Designing a minibinder for an Algoriphagus PIN family protein

The target is a putative toxin-antitoxin system toxin component of the PIN family, from Algoriphagus.

Target sequence: MLVSAHLLEDSVSKRVVDLAFLSFLVLYSDETLQEFESVLLRSKFDRYSPIDKRKDAISYFSKIAIPTKVRSSFQICRDSKDDKYLQLAFDGYADFLITGDQDLLVLNPFHGIRILSPAEFLFILEN

Starting binder: QALSYWRGKPMSQLTAEEKRELAEEANLPLIVLPAGEESEEDEEIAAAMFAAIMKLMEEEKKQ

This is the structural model for those sequences.
Amino acid sequence: MLVSAHLLEDSVSKRVVDLAFLSFLVLYSDETLQEFESVLLRSKFDRYSPIDKRKDAISYFSKIAIPTKVRSSFQICRDSKDDKYLQLAFDGYADFLITGDQDLLVLNPFHGIRILSPAEFLFILEN
Amino acid sequence: QALSYWRGKPMSQLTAEEKRELAEEANLPLIVLPAGEESEEDEEIAAAMFAAIMKLMEEEKKQ
């Protein structure tokens, strides 16, 4: 966030995201893009940025990230809301799925996809 | 160094087909970042993605 920008520069999550946009190809699907937009449009972001700028960010993300057609319909996750991320990673041939969500982390590894926390991801890349 | 250009175009100007070709040809690793609310880390990832995207948008305007 803009208010927390200097605090985020050293955070694990900030470092993961910066590295992802720098050295990886970030995937999205229609479903994951819709969720990202819904999160960014929540009122907790109102004090940092107007809605129009948040929509611009979503549009720009869709331009720099790789769209993936999800064809899989398997339902594996304890929380069914998480299946869209697993389906995206599977159909998009992702190498990594980076999350703090235990419902996804317990599935590691999934068909060659490494499902890791942000801290685990940085550790692997930095050793 | 970010992959900012491919075949003479910035990433933001590639068609979906060109981006799929890039994904097949560039031999760069592919990553999914859930930007949801299922954990504190995923909420932090969403905020970090927004900040990074805004920074990338600003950098592109300067070029």
């Amino acid at each position: 966030m803009l208010v927390s920008a200097h605090l985020l520069e050293d955070s694990v999550s900030k470092r993961v995201v910066d590295l992802a946009f720098l050295s990886f190809l970030v995937l999205y699907s229609d479903e994951t893009l819709q969720e990202f937009e819904s999160v960014l449009l929540r009122s907790k972001f109102d004090r940092y940025s107007p809605i129009d700028k948040r929509k611009d960010a979503i549009s720009y993300f869709s331009k720099i990230a790789i769209p993936t057609k999800v064809r899989s319909s398997f339902q594996i996750c304890r929380d069914s809301k998480d299946d869209k991320y697993l389906q995206l990673a599977f159909d998009g041939y992702a190498d990594f799925l980076i999350t703090g969500d235990q419902d996804l982390l317990v599935l590691n590894p999934f068909h060659g996809i490494r499902i890791l926390s942000p801290a685990e991801f940085l550790f692997i890349l930095e050793n | 160094q970010a992959l900012s250009y491919w075949r003479g175009k910035p990433m933001s100007q590639l068609t979906a087909e060109e981006k799929r070709e890039l994904a097949e040809e560039a031999n760069l690793p592919l990553i999914v970042l859930p930007a949801g609310e299922e954990s504190e880390e995923d909420e932090e990832i969403a905020a970090a993605m927004f900040a990074a995207i805004m920074k990338l948008m600003e950098e592109e305007k300067k070029q």

All structures and binding effects described here are computed predictions, not experimental measurements.

What does Glu37Gln + Glu44Arg do to the starting binder? Its loop residue Glu37 forms a salt bridge with target Arg42, and Glu44, in its second helix, hydrogen-bonds to target Ser13.

Prediction: Modelled affinity holds steady, so the start remains the working design. Gln37 loses its salt bridge while Arg44 gains one with target Glu9, perhaps an even trade.

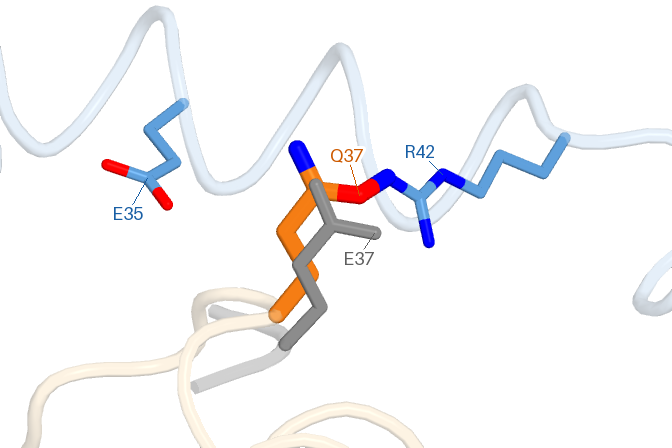
Glu37Gln (old side chain gray, new orange) beside target Glu35 and Arg42 (blue). In every panel, a dashed line is a polar contact in that particular model; only those that persist from model to model count as bonds in the text.

What about Pro34Lys + Glu41Asp? Binder Pro34, just past the strand, rests against target Tyr85, Leu97 and Thr99; binder Glu41, in the second helix, touches target Gly100 and Pro118.

Prediction: Predicted affinity rises, and this mutant becomes the working design. Asp41 keeps the same partners. Lys34 forms salt bridges with target Asp82 and Asp101 and a backbone hydrogen bond with target Ile98. Replacing proline may extend the strand pairing, though neither mutation is tested alone.

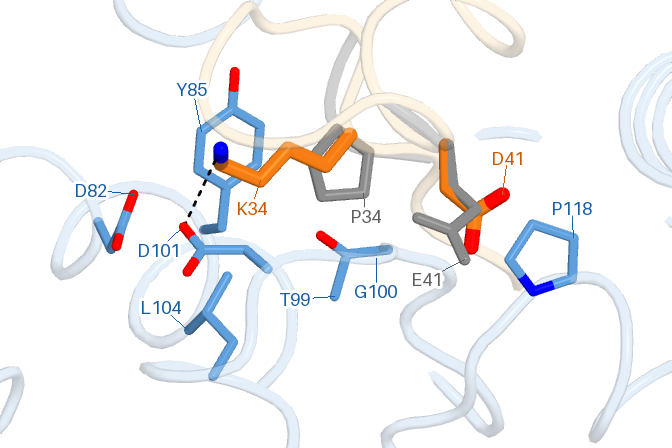
Pro34Lys + Glu41Asp with target Asp82, Asp101 and Pro118.

How does Arg20Tyr + Asp42Tyr fare? Binder Arg20, in the first helix, grazes target Pro67; binder Asp42, in the second, hydrogen-bonds to target Thr99 and Gly100.

Prediction: Expected affinity barely moves, and neither mutation is kept. Tyr20 meets target Ile66 and Gly92, while Tyr42 finds no stable partner. Less repulsion from target Asp101 may help offset the lost bonds.

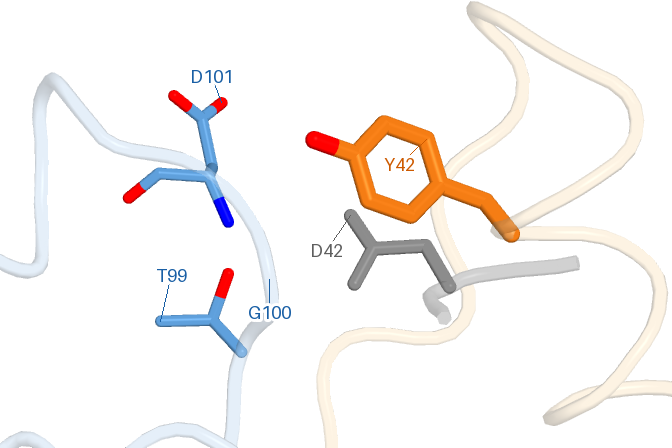
Asp42Tyr near target Thr99, Gly100 and Asp101.

What follows from Leu30Asn + Ile45Trp? Leu30, on the binder's strand, touches target Leu25, Leu27 and Tyr93; Ile45, in its second helix, meets target Ile98 and Pro118.

Prediction: Predicted affinity falls, and the pair is dropped. Asn30 bonds to the target backbone but leaves target Leu25, and Trp45 shifts to target Phe36. Either change could disrupt hydrophobic packing.

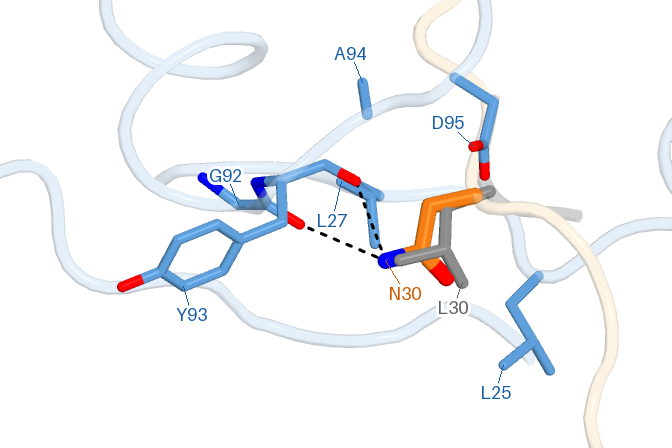
Leu30Asn among target Leu25, Leu27, Gly92 and Tyr93.

And Arg20Met + Leu30Phe? Binder Arg20 brushes target Pro67, and binder Leu30 lies against target Leu25, Leu27 and Tyr93.

Prediction: With computed affinity level, the working design stands. Both new side chains reach target Ile66, and Phe30 retains leucine's partners, suggesting room for a larger nonpolar group.

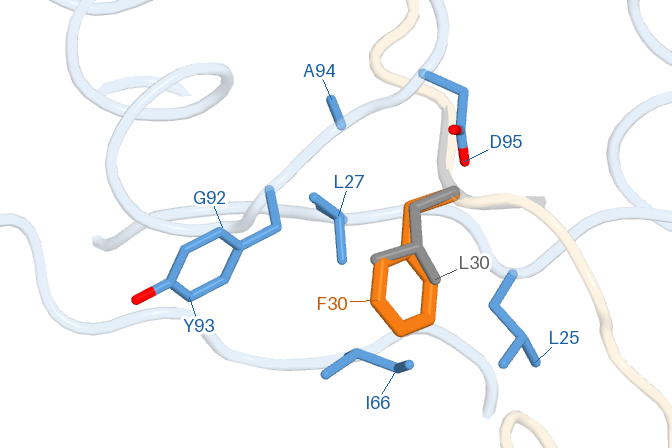
Leu30Phe with target Leu25, Leu27, Ile66 and Tyr93.

What happens with Lys19Tyr + Glu60Asp? From the binder's first helix, Lys19 hydrogen-bonds to the target backbone at Ser62, Lys63 and Ala65. Glu60, late in its second helix, bonds to target Tyr60.

Prediction: The mutant is set aside because predicted affinity falls. Asp60 keeps its bond, but Tyr19 touches only target Ile66. The likely loss is lysine's amine, which suits the exposed carbonyls where a target helix ends.

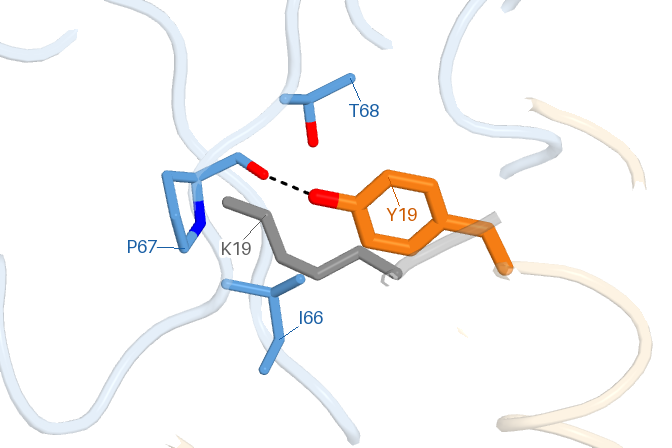
Lys19Tyr near target Ile66 and Pro67, with the old binder overlaid on the new pose.

What comes of Lys34Trp + Met57Trp? Binder Lys34 pairs with target Asp82 and Asp101; binder Met57, in the second helix, touches target Asp56 and Tyr60.

Prediction: Modelled affinity is much the same, and neither is adopted. Trp57 keeps methionine's partners. Trp34 loses the salt bridges but retains packing on target Tyr85 and the backbone bond to target Ile98, so these may matter more than charge.

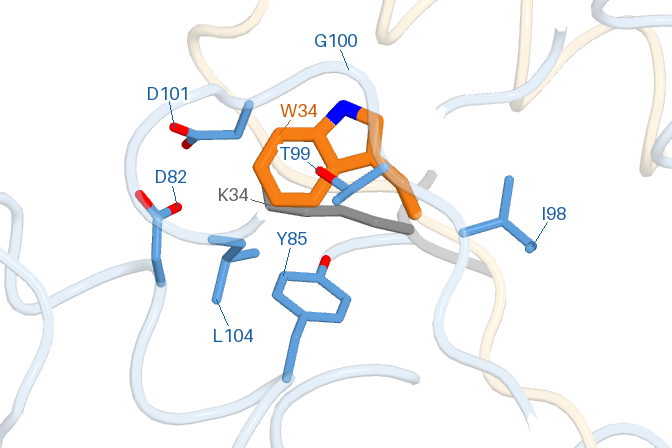
Lys34Trp beside target Asp82, Tyr85, Ile98 and Asp101.

How about Met11Leu + Ala52Arg? Met11, in the binder's opening loop, touches target Ile64; Ala52, in its second helix, touches target Phe21.

Prediction: Computed affinity rises, and both mutations join the working design. Each keeps its partner, while Leu11 adds target Leu25 and Arg52 forms a salt bridge with target Asp18. Wider coverage of the target by either could explain the gain.

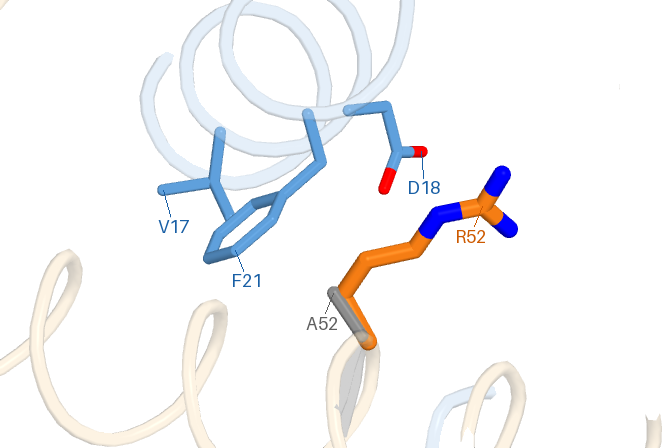
Ala52Arg with target Val17, Asp18 and Phe21.

What does Ser4Arg + Leu22Phe do? Ser4, in the binder's opening loop, has no lasting target contact; Leu22, in its first helix, leans on target Leu25.

Prediction: Both are carried forward, as predicted affinity rises. Arg4 hydrogen-bonds to the target backbone at Phe21, Leu22 and Phe24, plausibly anchoring the loop at another helix end. Binder Phe22 and Ala23 both touch target Leu25, so packing may contribute too.

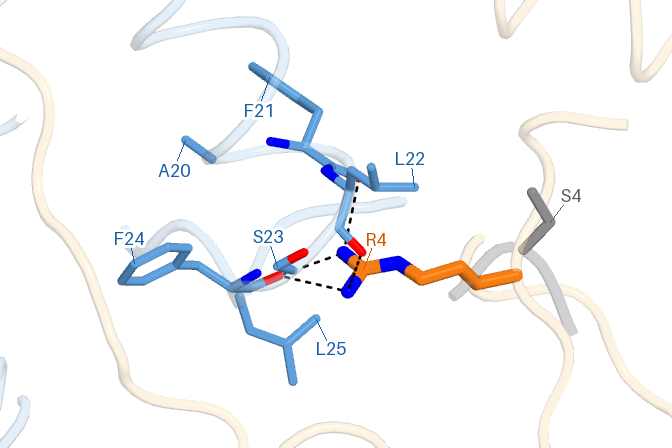
Ser4Arg beside target Phe21, Leu22 and Phe24.

Where does Lys19Leu + Val32Met lead? Binder Lys19 now bonds to the target backbone at Lys63 and Ala65; strand residue Val32 sits among target Leu27, Leu88, Ala89 and Leu97.

Prediction: Expected affinity falls, and the mutant is discarded. Met32 adds target Tyr85 and Ala94, but leucine cannot make lysine's side-chain bonds, and binder Arg4 loses bonds too. These losses probably outweigh the extra packing.

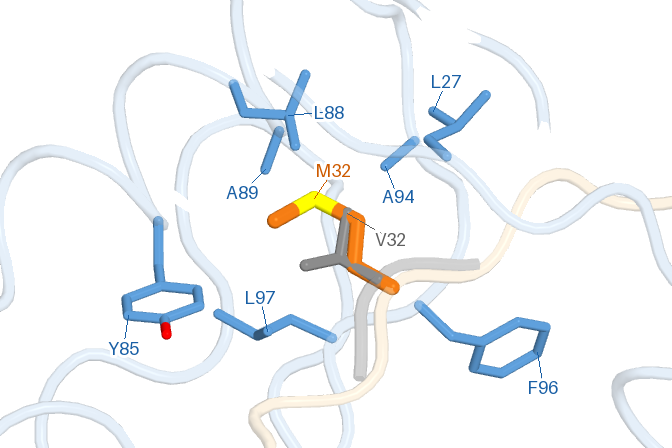
Val32Met among target Leu27, Tyr85, Leu88 and Leu97.

What about Ile31Val + Val32Tyr, on the binder's strand? Ile31 covers a target patch including Phe24, Ile98 and Phe121, while Val32 faces target Leu27, Leu88, Ala89 and Leu97.

Prediction: There is little change in predicted affinity, and none in the working design. Val31 covers less, and Tyr32 trades target Leu27 and Ala89 for Thr32 and Tyr85. Intact backbone pairing may explain the tolerance.

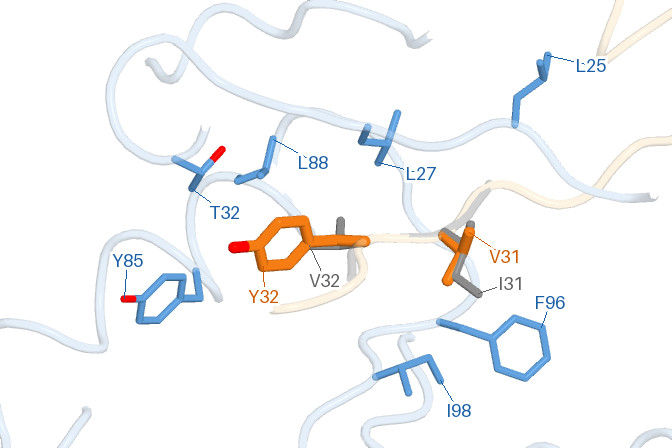
Ile31Val + Val32Tyr with target Thr32, Tyr85, Phe96 and Ile98.

How does Ala48Ser + Phe50Tyr compare? In the binder's second helix, Ala48 touches target Lys14 and Val17, and Phe50 has target neighbors including Leu40, Ser49 and Arg54.

Prediction: Computed affinity stays put, and the pair is left behind. Tyr50 hydrogen-bonds to target Ser49, but most packing is unchanged, so the added hydroxyls seem to offer little net benefit.

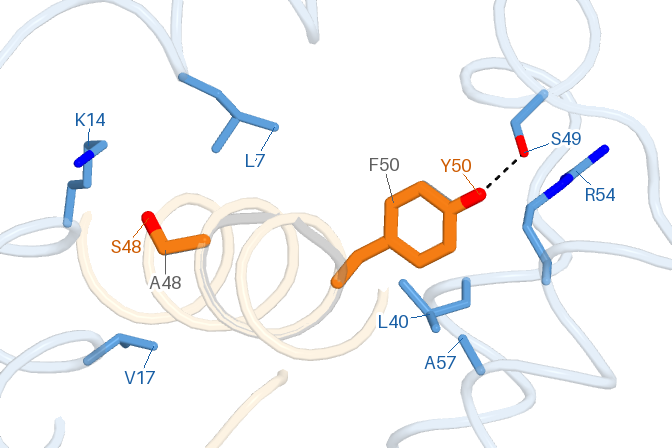
Ala48Ser + Phe50Tyr near target Val17, Leu40 and Ser49.

What results from Ser12Trp + Leu30Tyr? Binder loop residue Ser12 skims target Tyr60, Lys63 and Ile64; binder Leu30 now rests on target Leu27.

Prediction: Predicted affinity falls sharply, and both are rejected. Trp12 meets target Lys63 and Tyr30 gains packing, but binder Arg4 and Leu11 lose contacts. Tryptophan may displace the opening loop, or tyrosine's hydroxyl may suit the hydrophobic patch poorly.

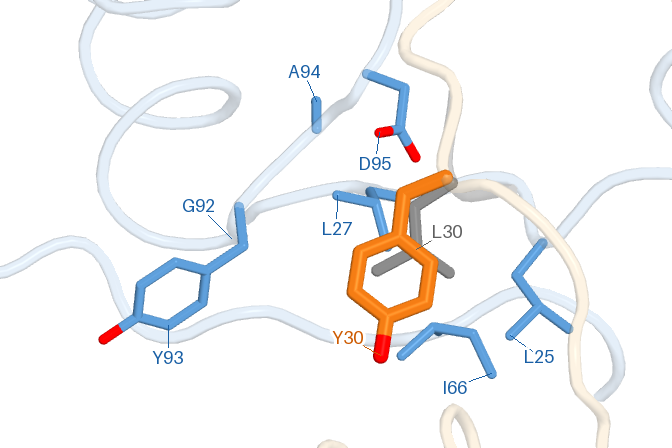
Leu30Tyr among target Leu25, Leu27, Tyr93 and Ala94.

And Arg4Trp + Lys19Val? Binder Arg4 bonds to the target backbone around Leu22, and binder Lys19 does so at target Lys63 and Ala65.

Prediction: Modelled affinity falls, so arginine and lysine stay. Trp4 has no steady partner, and Val19 touches only target Ile66. Losing the hydrogen-bond donors is the probable cause, though their shares cannot be separated.

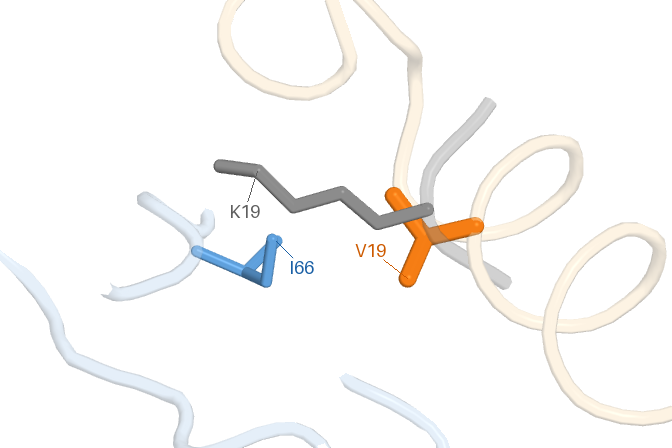
Lys19Val beside target Ile66, with the old binder overlaid on the new pose.

What does Glu44Gln + Ile45Val do in the binder's second helix? Glu44 touches target Leu8 and bonds to target Ser13; Ile45 meets target Ile98 and Pro118.

Prediction: Expected affinity is essentially unchanged, and the mutant is not retained. Both new residues only graze the target, suggesting the old contacts contribute little.

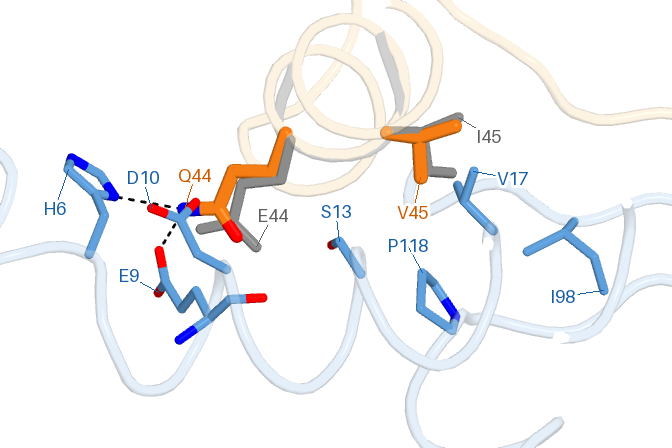
Glu44Gln + Ile45Val near target Ser13, Val17 and Pro118.

What of Glu44Ser + Ala47Leu, in the same helix? Binder Glu44 bonds to target Ser13, and binder Ala47 touches target Leu8 and Phe45.

Prediction: The working design stands, with predicted affinity about equal. Ser44 loses the bond and Leu47 keeps only target Phe45, again suggesting a tolerant stretch.

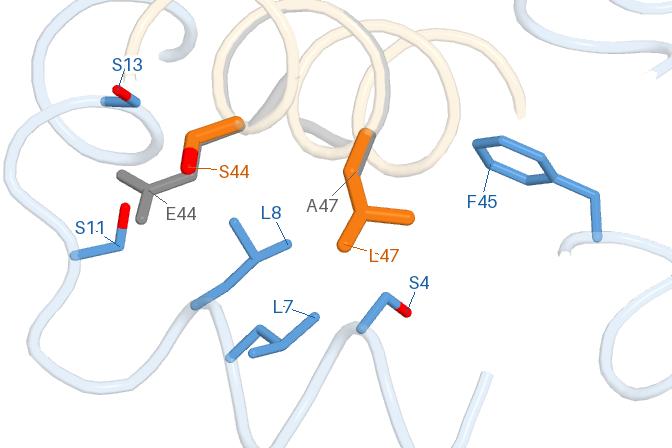
Glu44Ser + Ala47Leu with target Leu8, Ser13 and Phe45.

How does Leu30Gln + Glu60Arg fare? Binder Leu30 lies against target Leu27, and binder Glu60 hydrogen-bonds to target Tyr60.

Prediction: Computed affinity falls steeply, and neither is kept. Gln30 bonds to the target backbone at Gly92 and Tyr93 but places an amide against leucines. Arg60 loses its bond and sits near positively charged target Lys63. Either mismatch could be responsible.

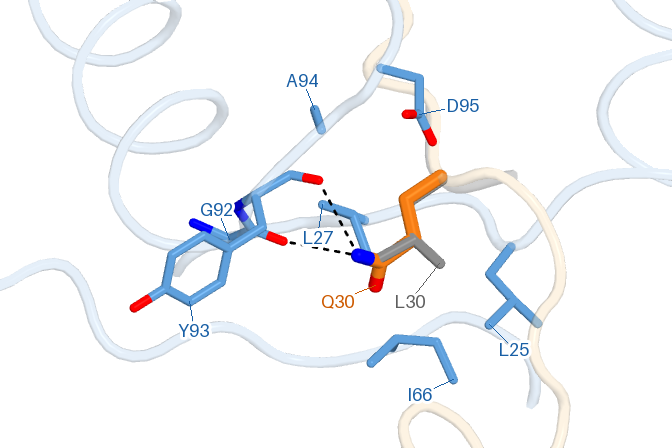
Leu30Gln among target Leu25, Leu27, Gly92 and Tyr93.

What happens with Ala51Glu + Arg52Lys? In the binder's second helix, Ala51 touches target Ser4, while Arg52 pairs with target Asp18 and lies on target Phe21.

Prediction: Modelled affinity hardly shifts, and the pair is passed over. Glu51 brushes target Lys14. Lys52 rests on target Val17 and Phe21 without the salt bridge, which therefore looks dispensable.

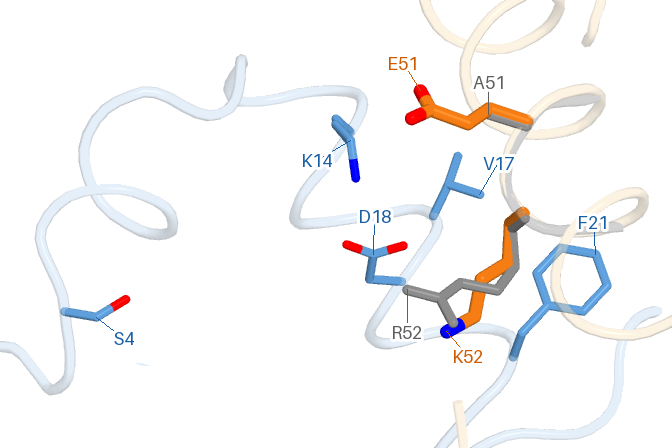
Ala51Glu + Arg52Lys near target Lys14, Asp18 and Phe21.

What about Glu37Ser + Arg52Gln? Binder Glu37 and Arg52 form salt bridges with target Arg42 and Asp18, respectively.

Prediction: Predicted affinity stays level, leaving the working design in place. Ser37 hydrogen-bonds to target Arg42, and Gln52 still touches target Phe21. Neutral polar side chains apparently suffice.

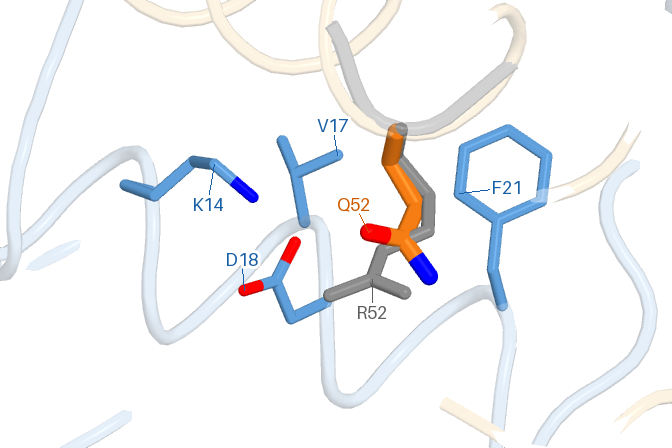
Arg52Gln beside target Lys14, Asp18 and Phe21.

The best design overall carries Ser4Arg + Met11Leu + Leu22Phe + Pro34Lys + Glu41Asp + Ala52Arg, and its predicted affinity is far above that of the start.

Final binder: QALRYWRGKPLSQLTAEEKREFAEEANLPLIVLKAGEESEDDEEIAAAMFARIMKLMEEEKKQ

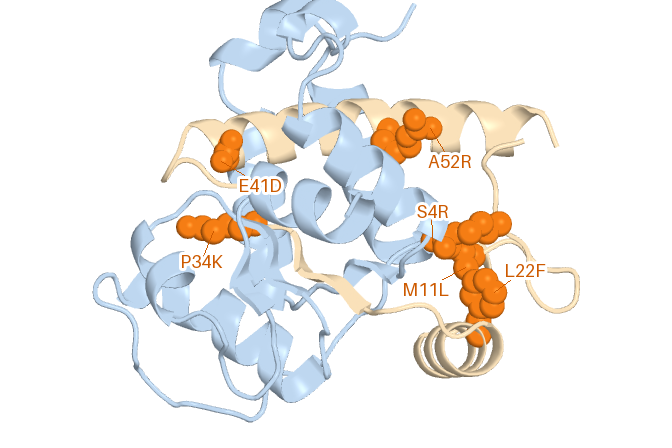
The final complex, with the target pale blue, the binder pale orange and mutated side chains as orange spheres.

What does this target want from a binder? The predictions favor a strand at binder positions 30 to 32 that pairs with the target backbone and covers its hydrophobic residues. Position 30 accepts leucine or phenylalanine, while 31 and 32 tolerate some change in size. At 34, lysine or tryptophan continues the pairing. Hydrogen-bond donors at target helix ends, binder Arg4 and Lys19, also look valuable, as do nonpolar residues at 11 and 22 against target Leu25.

In the second helix, the models favor a long side chain at 52 over target Phe21 and accept phenylalanine or tyrosine at 50. Binder Met49 and Ile53 pack broadly but are untested. Individual salt bridges seem to matter less. Although all the evidence comes from paired mutations, the predictions argue against replacing binder Lys19 or putting asparagine, glutamine or tyrosine at 30, and more tentatively against tryptophan at 12 or positive charge at 60.